The target is a condensation domain-containing protein from the Bacillus subtilis group. The site is a strand and a neighboring helix with their adjoining loops, and the binder is an 81-residue minibinder. All structures and changes in binding here are computed, not measured.

Target sequence: QKRIYVLQQLDEGVAYNMPAVLELEGALDVAKLSAVCKELISRHEPLRTSFVSEADGEPVQRIRTEVPFTLSTETAIEGFIRSFDLSQAPLFRAGLIKVTNEKHVLLVDMHHIISDGVSVQLLIREFTDLYANRQLKPLRIQYKDYAVWQQQFKKGDSYQKQETY

Starting design: MDDDDDDGLRIKVYFVINVDGKPFLVEMELLINNEEVEIVAYDEDGRRYVYRFDDKDLDDALEKFLRELFEEFDDDDDRRR

Folding the sequences together gives this model.
Amino acid sequence: QKRIYVLQQLDEGVAYNMPAVLELEGALDVAKLSAVCKELISRHEPLRTSFVSEADGEPVQRIRTEVPFTLSTETAIEGFIRSFDLSQAPLFRAGLIKVTNEKHVLLVDMHHIISDGVSVQLLIREFTDLYANRQLKPLRIQYKDYAVWQQQFKKGDSYQKQETY
Amino acid sequence: MDDDDDDGLRIKVYFVINVDGKPFLVEMELLINNEEVEIVAYDEDGRRYVYRFDDKDLDDALEKFLRELFEEFDDDDDRRR
């Protein structure tokens, strides 16, 4: 997290954005889609986390209870991918393009500092479950708990050298 | 085709993941009703890799996919080349 925070401050671009595109075929309930996105944000602390600099230059996580979110209306993919201000949660965006009454494109973007490849896949699965009115599985580890666990694991120096590339 | 299974919504997902600095475009079709999950990855040269899983649970299929992709393209394990 600290390395990505520093690199983002130097770059200020979109190199650390993790976009996804979902083609949705069928009759879409847009209000339900919006509610699902809000429920995912409520459920997952990373989607409510921002990063601010302390006086010593060390980034500190700020996990908010609630964050502003709106499912935007888009007409094209162009312009949807744009830089994130890491101090302003959520570091997540969603926009919807209507192609026909039976086809939509959902654009999703989030900053790498709050996710890994597993987090994107988990959100996709939970989105489909929530939209289908299925019950979600209990969360095993939230993002903040993973960071603490990873810190303890990395205290084994030889292991860190083996995983560096 | 009759694809009104329970939710009336079919989803095809496109996203990029990186394995050891190499980007892969992932195309995933969500067939929620238990038959099989097909996930396709494309490397930066356009080479196509198809992964099929006989899993009812999308989460399990995604986990297996990620494990197999990282195992195949993580240089630490394939140094023998």
């Amino acid at each position: 997290q600290k390395r990505i925070y520093v690199l983002q401050q130097l770059d200020e671009g979109v190199a650390y954005n993790m976009p996804a595109v979902l083609e949705l075929e069928g009759a879409l309930d847009v209000a339900k889609l919006s509610a699902v996105c809000k429920e995912l944000i409520s459920r997952h602390e990373p989607l409510r986390t921002s990063f601010v600099s302390e006086a010593d230059g060390e980034p500190v996580q700020r996990i908010r209870t609630e964050v502003p979110f709106t499912l935007s209306t888009e007409t094209a993919i162009e312009g949807f991918i744009r830089s994130f201000d890491l101090s302003q949660a959520p570091l997540f965006r969603a926009g919807l393009i209507k192609v026909t009454n039976e086809k939509h494109v959902l654009l999703v973007d989030m900053h790498h500092i709050i996710s890994d490849g597993v987090s994107v896949q988990l959100l996709i699965r939970e989105f489909t479950d929530l939209y289908a009115n299925r019950q979600l599985k209990p969360l095993r580890i939230q993002y903040k708990d993973y960071a603490v666990w990873q810190q303890q694991f990395k205290k084994g120096d030889s292991y860190q050298k083996q995983e560096t590339y | 085709m009759d694809d009104d299974d329970d939710d009336g919504l079919r989803i095809k997902v496109y996203f990029v993941i990186n394995v050891d600095g190499k980007p892969f475009l992932v195309e995933m079709e969500l067939l929620i009703n238990n038959e099989e999950v097909e996930i396709v990855a494309y490397d930066e040269d356009g080479r196509r890799y198809v992964y099929r899983f006989d899993d009812k649970d999308l989460d399990d299929a995604l986990e297996k996919f990620l494990r197999e992709l990282f195992e195949e393209f993580d240089d630490d394990d394939d140094r023998r080349r």

The target's strand spans M18 to E25, and its helix V120 to A132. Substituted residues always belong to the binder, and the partners they touch to the target. Each mutant is made from and compared with the working design, the best so far.

## Positions 10 and 15

In the binder's first strand, R10 makes a backbone hydrogen bond with E25, and F15 rests against A20, Q121 and I124. If the design acquires R10->H + F15->P, which way would binding move?

Sharply downward, by prediction, with no reliable placement on the target. Proline lacks an amide hydrogen and suits strands poorly, making it the likelier, though untested, culprit.

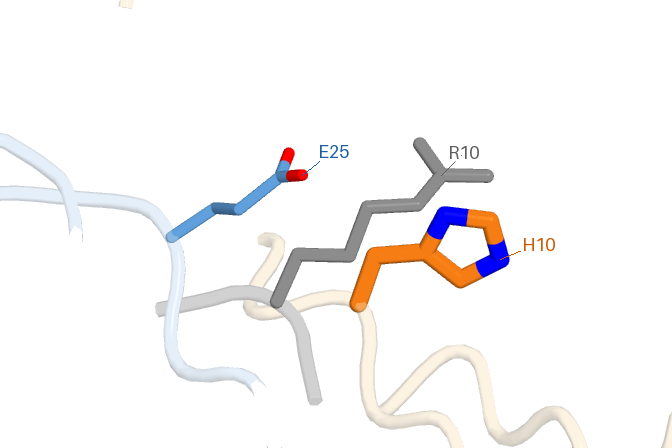
R10->H near target E25, overlaid on the earlier pose, with the old side chain gray, the new orange and target residues blue. Each close-up shows one of several predicted models, with close polar atoms joined by dashes; some don't hold up in repeat predictions, and the text doesn't count them.

## Positions 6, 13 and 20

Loop residues D6 and D20 have no lasting partner, while strand residue V13 touches L22 and I124. Does D6->I + V13->I + D20->T bring stronger binding?

No; predicted binding about matches the starting design's. The binder shifts, but I13 keeps the same partners and the loop residues find none, so the added bulk apparently buys little.

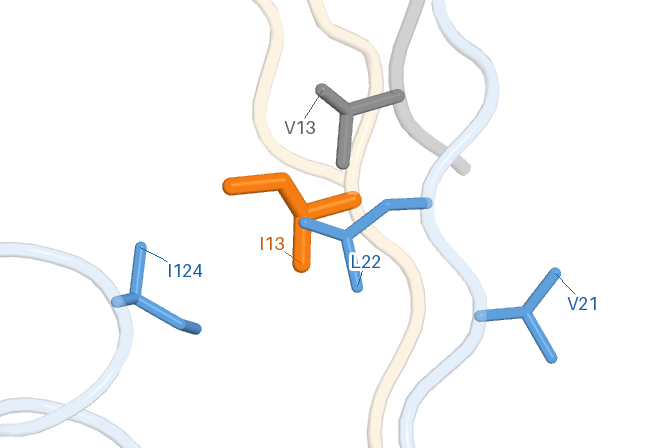
V13->I beside target V21, L22 and I124.

## Positions 10 and 32

R10 pairs with the backbone of E25, and loop residue I32 leans on T128. How does R10->Y + I32->T look for binding?

Unremarkable, with little predicted change. Y10 keeps the backbone bond and adds packing against E25, while T32 loses steady contact. Binder L25 and Y42 also reach target R3. Gains and losses may cancel.

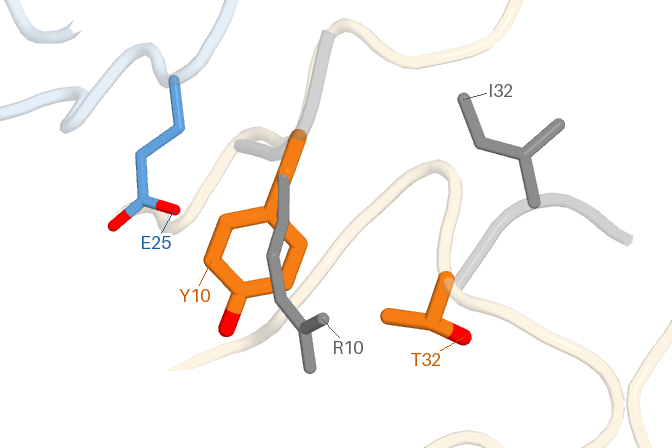
R10->Y + I32->T with target E25, the old binder overlaid on the new pose.

## Position 7

D7, in the acidic opening loop, has no steady partner. Does D7->N leave binding unchanged?

Yes, essentially unchanged in the model. The binder shifts and N7 brushes Y131 and A132, probably too lightly to matter.

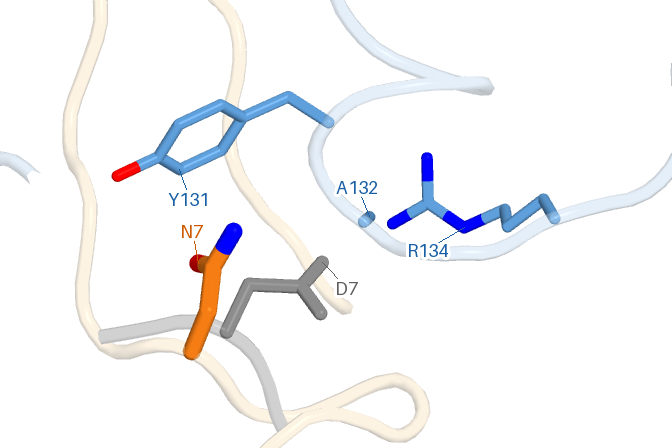
D7->N near target Y131, A132 and R134.

## Position 8

Loop residue G8 just grazes E25. Is G8->A likely to make the binder stickier?

No, binding is expected to stay level. A8 grazes E25 too, so the extra methyl group seems to find nothing to fill.

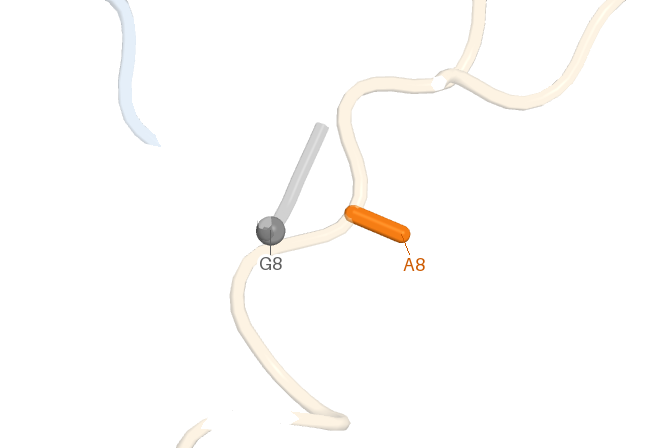
G8->A, with no target residue near enough to draw.

## Positions 12 and 14

Strand residues K12 and Y14 form backbone hydrogen bonds with E23 and V21 respectively, and Y14 packs against both. Where would K12->M + Y14->L take binding?

Downward, the prediction says, and the binder's placement becomes uncertain. Both new residues can still make backbone bonds, so losing the aromatic ring, or the positive charge near acidic E23, may be responsible.

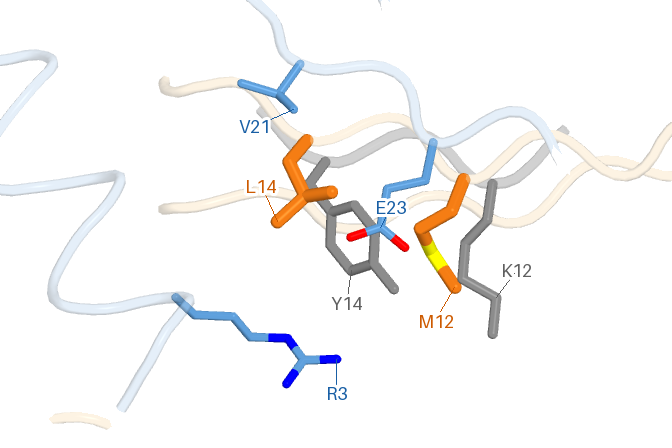
K12->M + Y14->L with target R3, V21 and E23.

## Positions 10 and 35

R10 has its backbone bond to E25, and loop residue E35 has no regular partner. Does R10->Y + E35->L strengthen binding?

Yes, stronger binding is predicted, and this becomes the working design. Y10 again lies against E25 and L35 brushes R134, though binder L9 loses L24. Both new side chains could cover the aliphatic stems of charged target residues, but neither is tested alone.

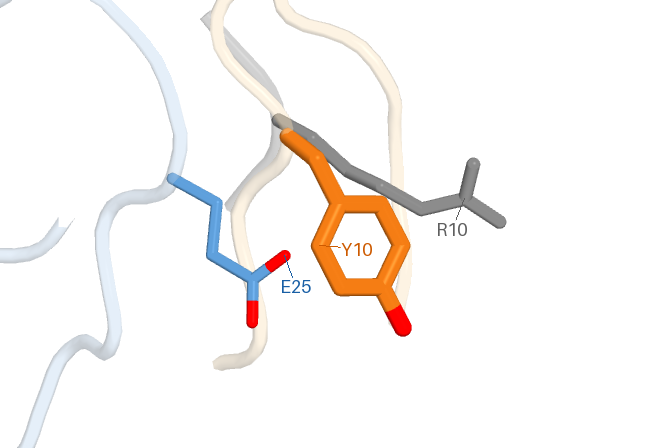
R10->Y beside target E25.

## Position 32

I32 now touches T128 and Y131 and hydrogen bonds through the backbone to R134. How does I32->F look?

Poor; modelled binding deteriorates. F32 holds none of those contacts, suggesting that the ring is too bulky for this spot at the end of the target helix.

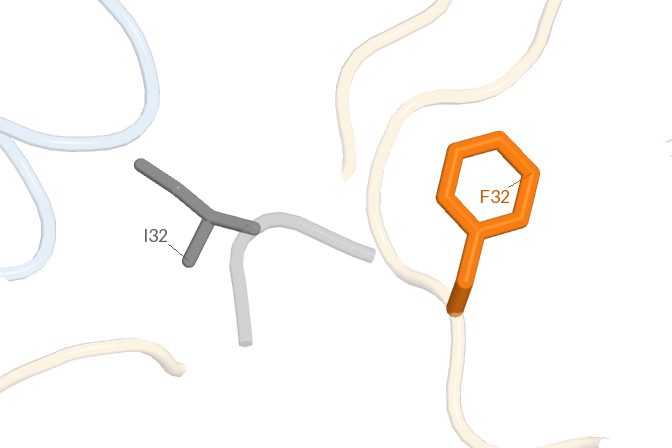
I32->F, the old binder overlaid on the new pose, with no target residue near enough to draw.

## Positions 9, 10 and 32

Loop residue L9 nestles against G26, L28 and Y131, Y10 against E25, and I32 against T128 and Y131, with its bond to R134. Does L9->Y + Y10->R + I32->Y leave binding unchanged?

No, predicted binding falls steeply, and no dependable pose emerges. The starting design tolerates R10, so suspicion falls on the two new rings, which may crowd target Y131.

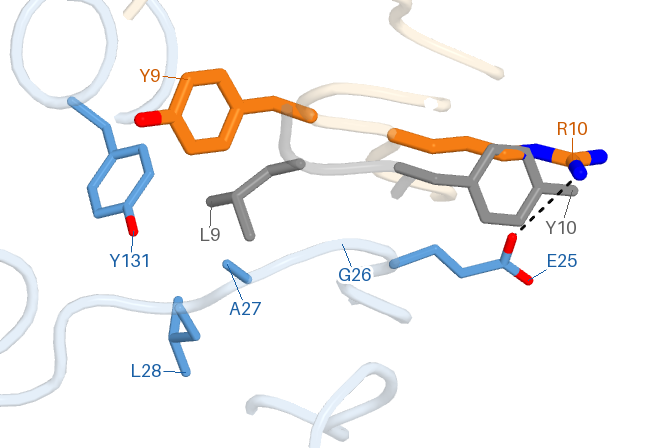
L9->Y + Y10->R among target E25, G26, A27, L28 and Y131.

## Positions 13, 58 and 62

V13 touches L22 and I124. On the binder's helix, L58 meets R125 and L62 meets Q121. Is V13->A + L58->A + L62->N likely to make the binder stickier?

Yes, likely stickier, and all three carry forward. The alanines keep their partners, while N62 hydrogen bonds to Q121 and also touches L122. The binder shifts: its L9 regains L24, I11 gains F127 and Y14 hydrogen bonds to E23, although D59 loses its salt bridge to R125. Smaller side chains may allow closer seating, and an amide suits glutamine, but the credit cannot be divided.

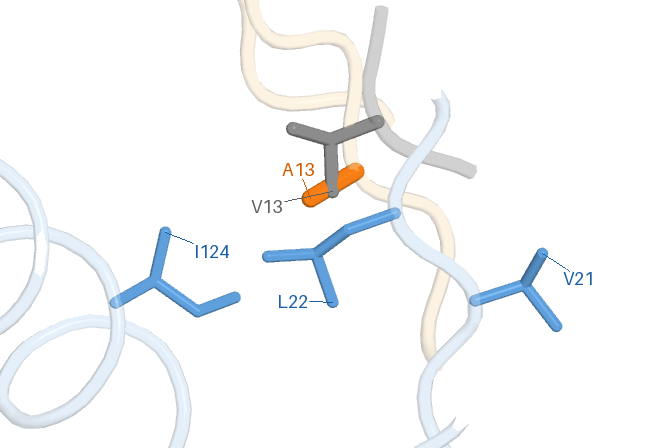
V13->A beside target V21, L22 and I124.

## Positions 15 and 62

F15 covers A20, V120, Q121 and I124, while N62 bonds to Q121 and touches L122. Which way would binding move with F15->M + N62->Q?

Far downward, most likely. M15 keeps only A20 and V120, and Q62 makes glancing contacts without the hydrogen bond. The binder shifts, losing the bond from Y14 to E23 and the backbone bonds from D55 and K56 to R125. The broad ring, the shorter amide or both probably help set the pose.

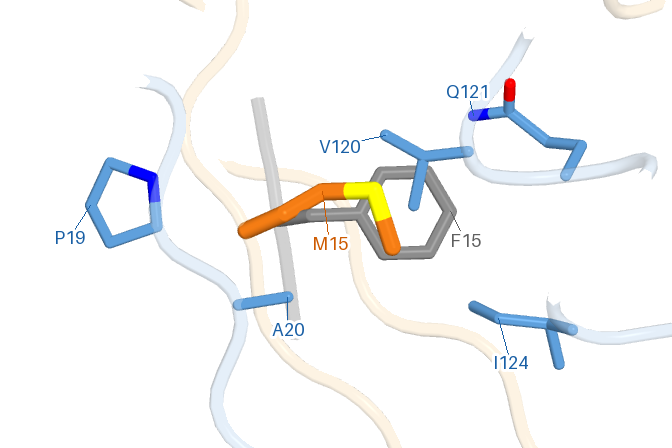
F15->M among target P19, A20, V120, Q121 and I124.

## Position 55

Loop residue D55 makes a backbone hydrogen bond to R125. Does D55->F bring stronger binding?

No, computed binding weakens. F55 lies against R125, but the binder moves, and neither it nor K56 keeps the backbone bond. Binder A58 bonds to R125 instead and D59 pairs with K137, while M28 loses Q121 and I32 loses A132. Aspartate probably suits this loop beside an arginine better than a ring does.

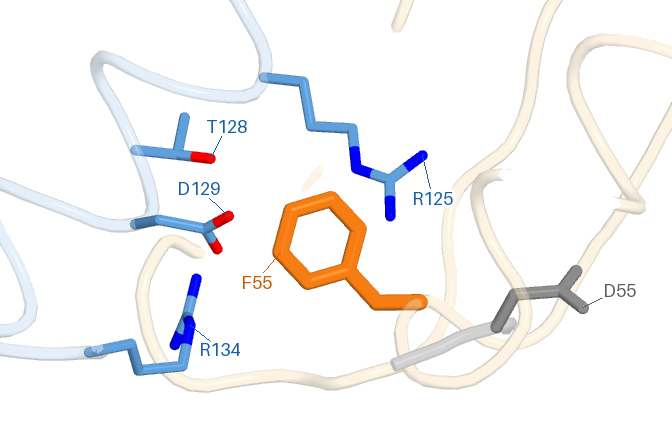
D55->F near target R125, T128, D129 and R134.

## Positions 17, 65 and 71

Strand residue I17 grazes Q121. On the helix, F65 presses against Q121 and E71 grazes F153. How does I17->R + F65->V + E71->L look?

Very poor; predicted binding deteriorates greatly. R17 still grazes Q121, but V65 and L71 have no steady partners, and binder residues 55, 56 and 58 lose R125 as the pose changes. Removing the ring from Q121 is a plausible cause, though not an isolated one.

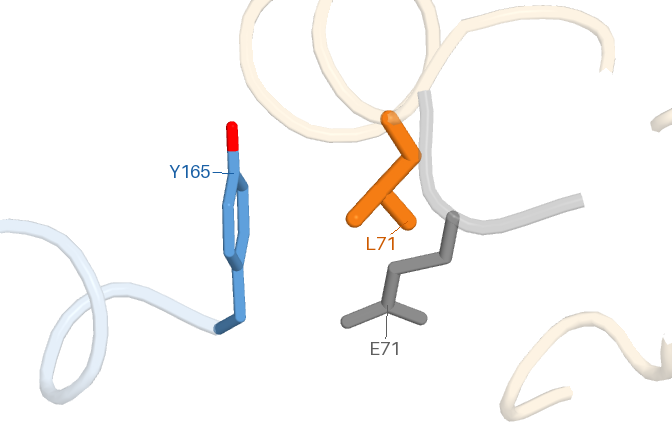
E71->L near target Y165, the old binder overlaid on the new pose.

## Position 28

M28, on the binder's second strand, touches Q121, I124 and R125. Does M28->I leave binding unchanged?

No, it goes down in the model. I28 only skims Q121. The binder shifts, its V19 reaching F153 and its F70 reaching V148 and W149, while L9 loses L24 and the backbone bonds to R125 disappear. Short, branched isoleucine probably cannot match methionine's flexible reach.

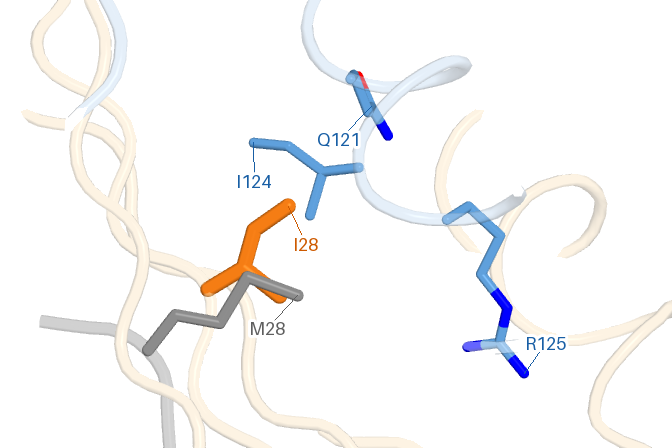
M28->I beside target Q121, I124 and R125.

## Position 32 again

I32 touches T128, Y131 and A132 and keeps its backbone bond to R134. Is I32->T likely to make this binder stickier?

Yes, it is expected to, and the substitution is kept. T32 retains all but A132, though binder L9 loses L24. The contacts alone do not explain the gain; a small polar residue may suit this edge. Earlier, T32 had no steady partner, so its value seems to depend on the rest of the design.

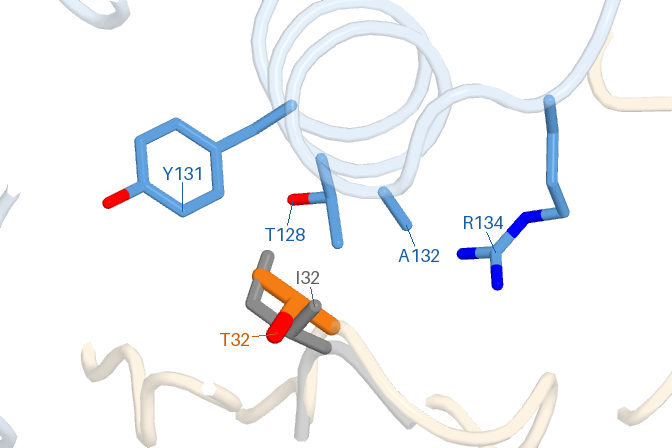
I32->T among target T128, Y131, A132 and R134.

## Position 61

Helix residue A61 only just reaches R125. With A61->F, which way would binding move?

Upward, most likely, and it is kept. F61 packs against both Q121 and R125, plausibly filling a gap over their long side chains. This apparently outweighs lost packing of binder I11 on T128, A13 on I124 and N62 on Q121.

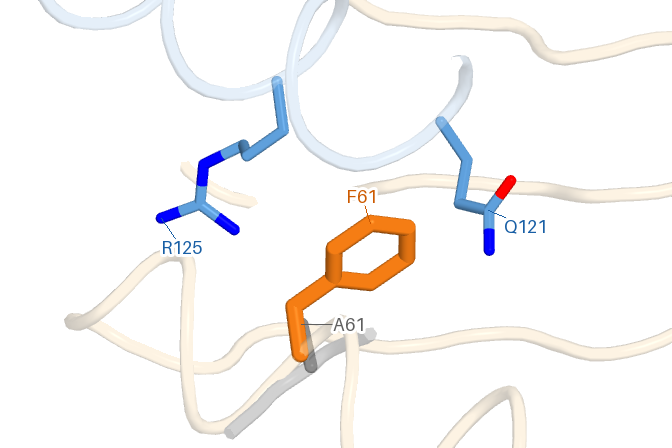
A61->F beside target Q121 and R125, the old binder overlaid on the new pose.

## What the target asks of a binder

The best design carries R10->Y + V13->A + I32->T + E35->L + L58->A + A61->F + L62->N. It is predicted to bind far better than the start, with a confidently modelled interface.

Final design: MDDDDDDGLYIKAYFVINVDGKPFLVEMELLTNNLEVEIVAYDEDGRRYVYRFDDKDADDFNEKFLRELFEEFDDDDDRRR

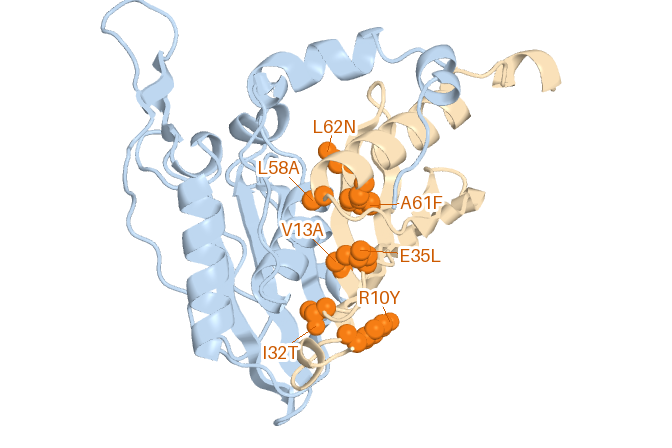
The final complex, target pale blue and binder pale orange, with side chains that differ from the start as orange spheres.

The predictions favor a binder strand whose residues 10, 12 and 14 pair with the backbone of target E25, E23 and V21. Aliphatic side chains at 9, 11 and 13 cover the hydrophobic patch of target L22, L24, L28, F127 and Y131.

On the target helix, Q121 and R125 are central. The favored binder surrounds them with rings at 15, 61 and 65, a flexible methionine at 28, asparagine at 62 bonding to S119 and Q121, and backbone bonds from D55 and K56 to R125. Beyond that, binder T32 fits against T128 and Y131, while D57 and D59 form salt bridges with K137 and R140.

The predictions argue against rings at binder positions 32 and 55 and isoleucine at 28. Less certainly, since these come only in combinations, they disfavor tyrosine at 9, glutamine at 62, replacing K12 and Y14 together, and giving up the rings at 15 or 65.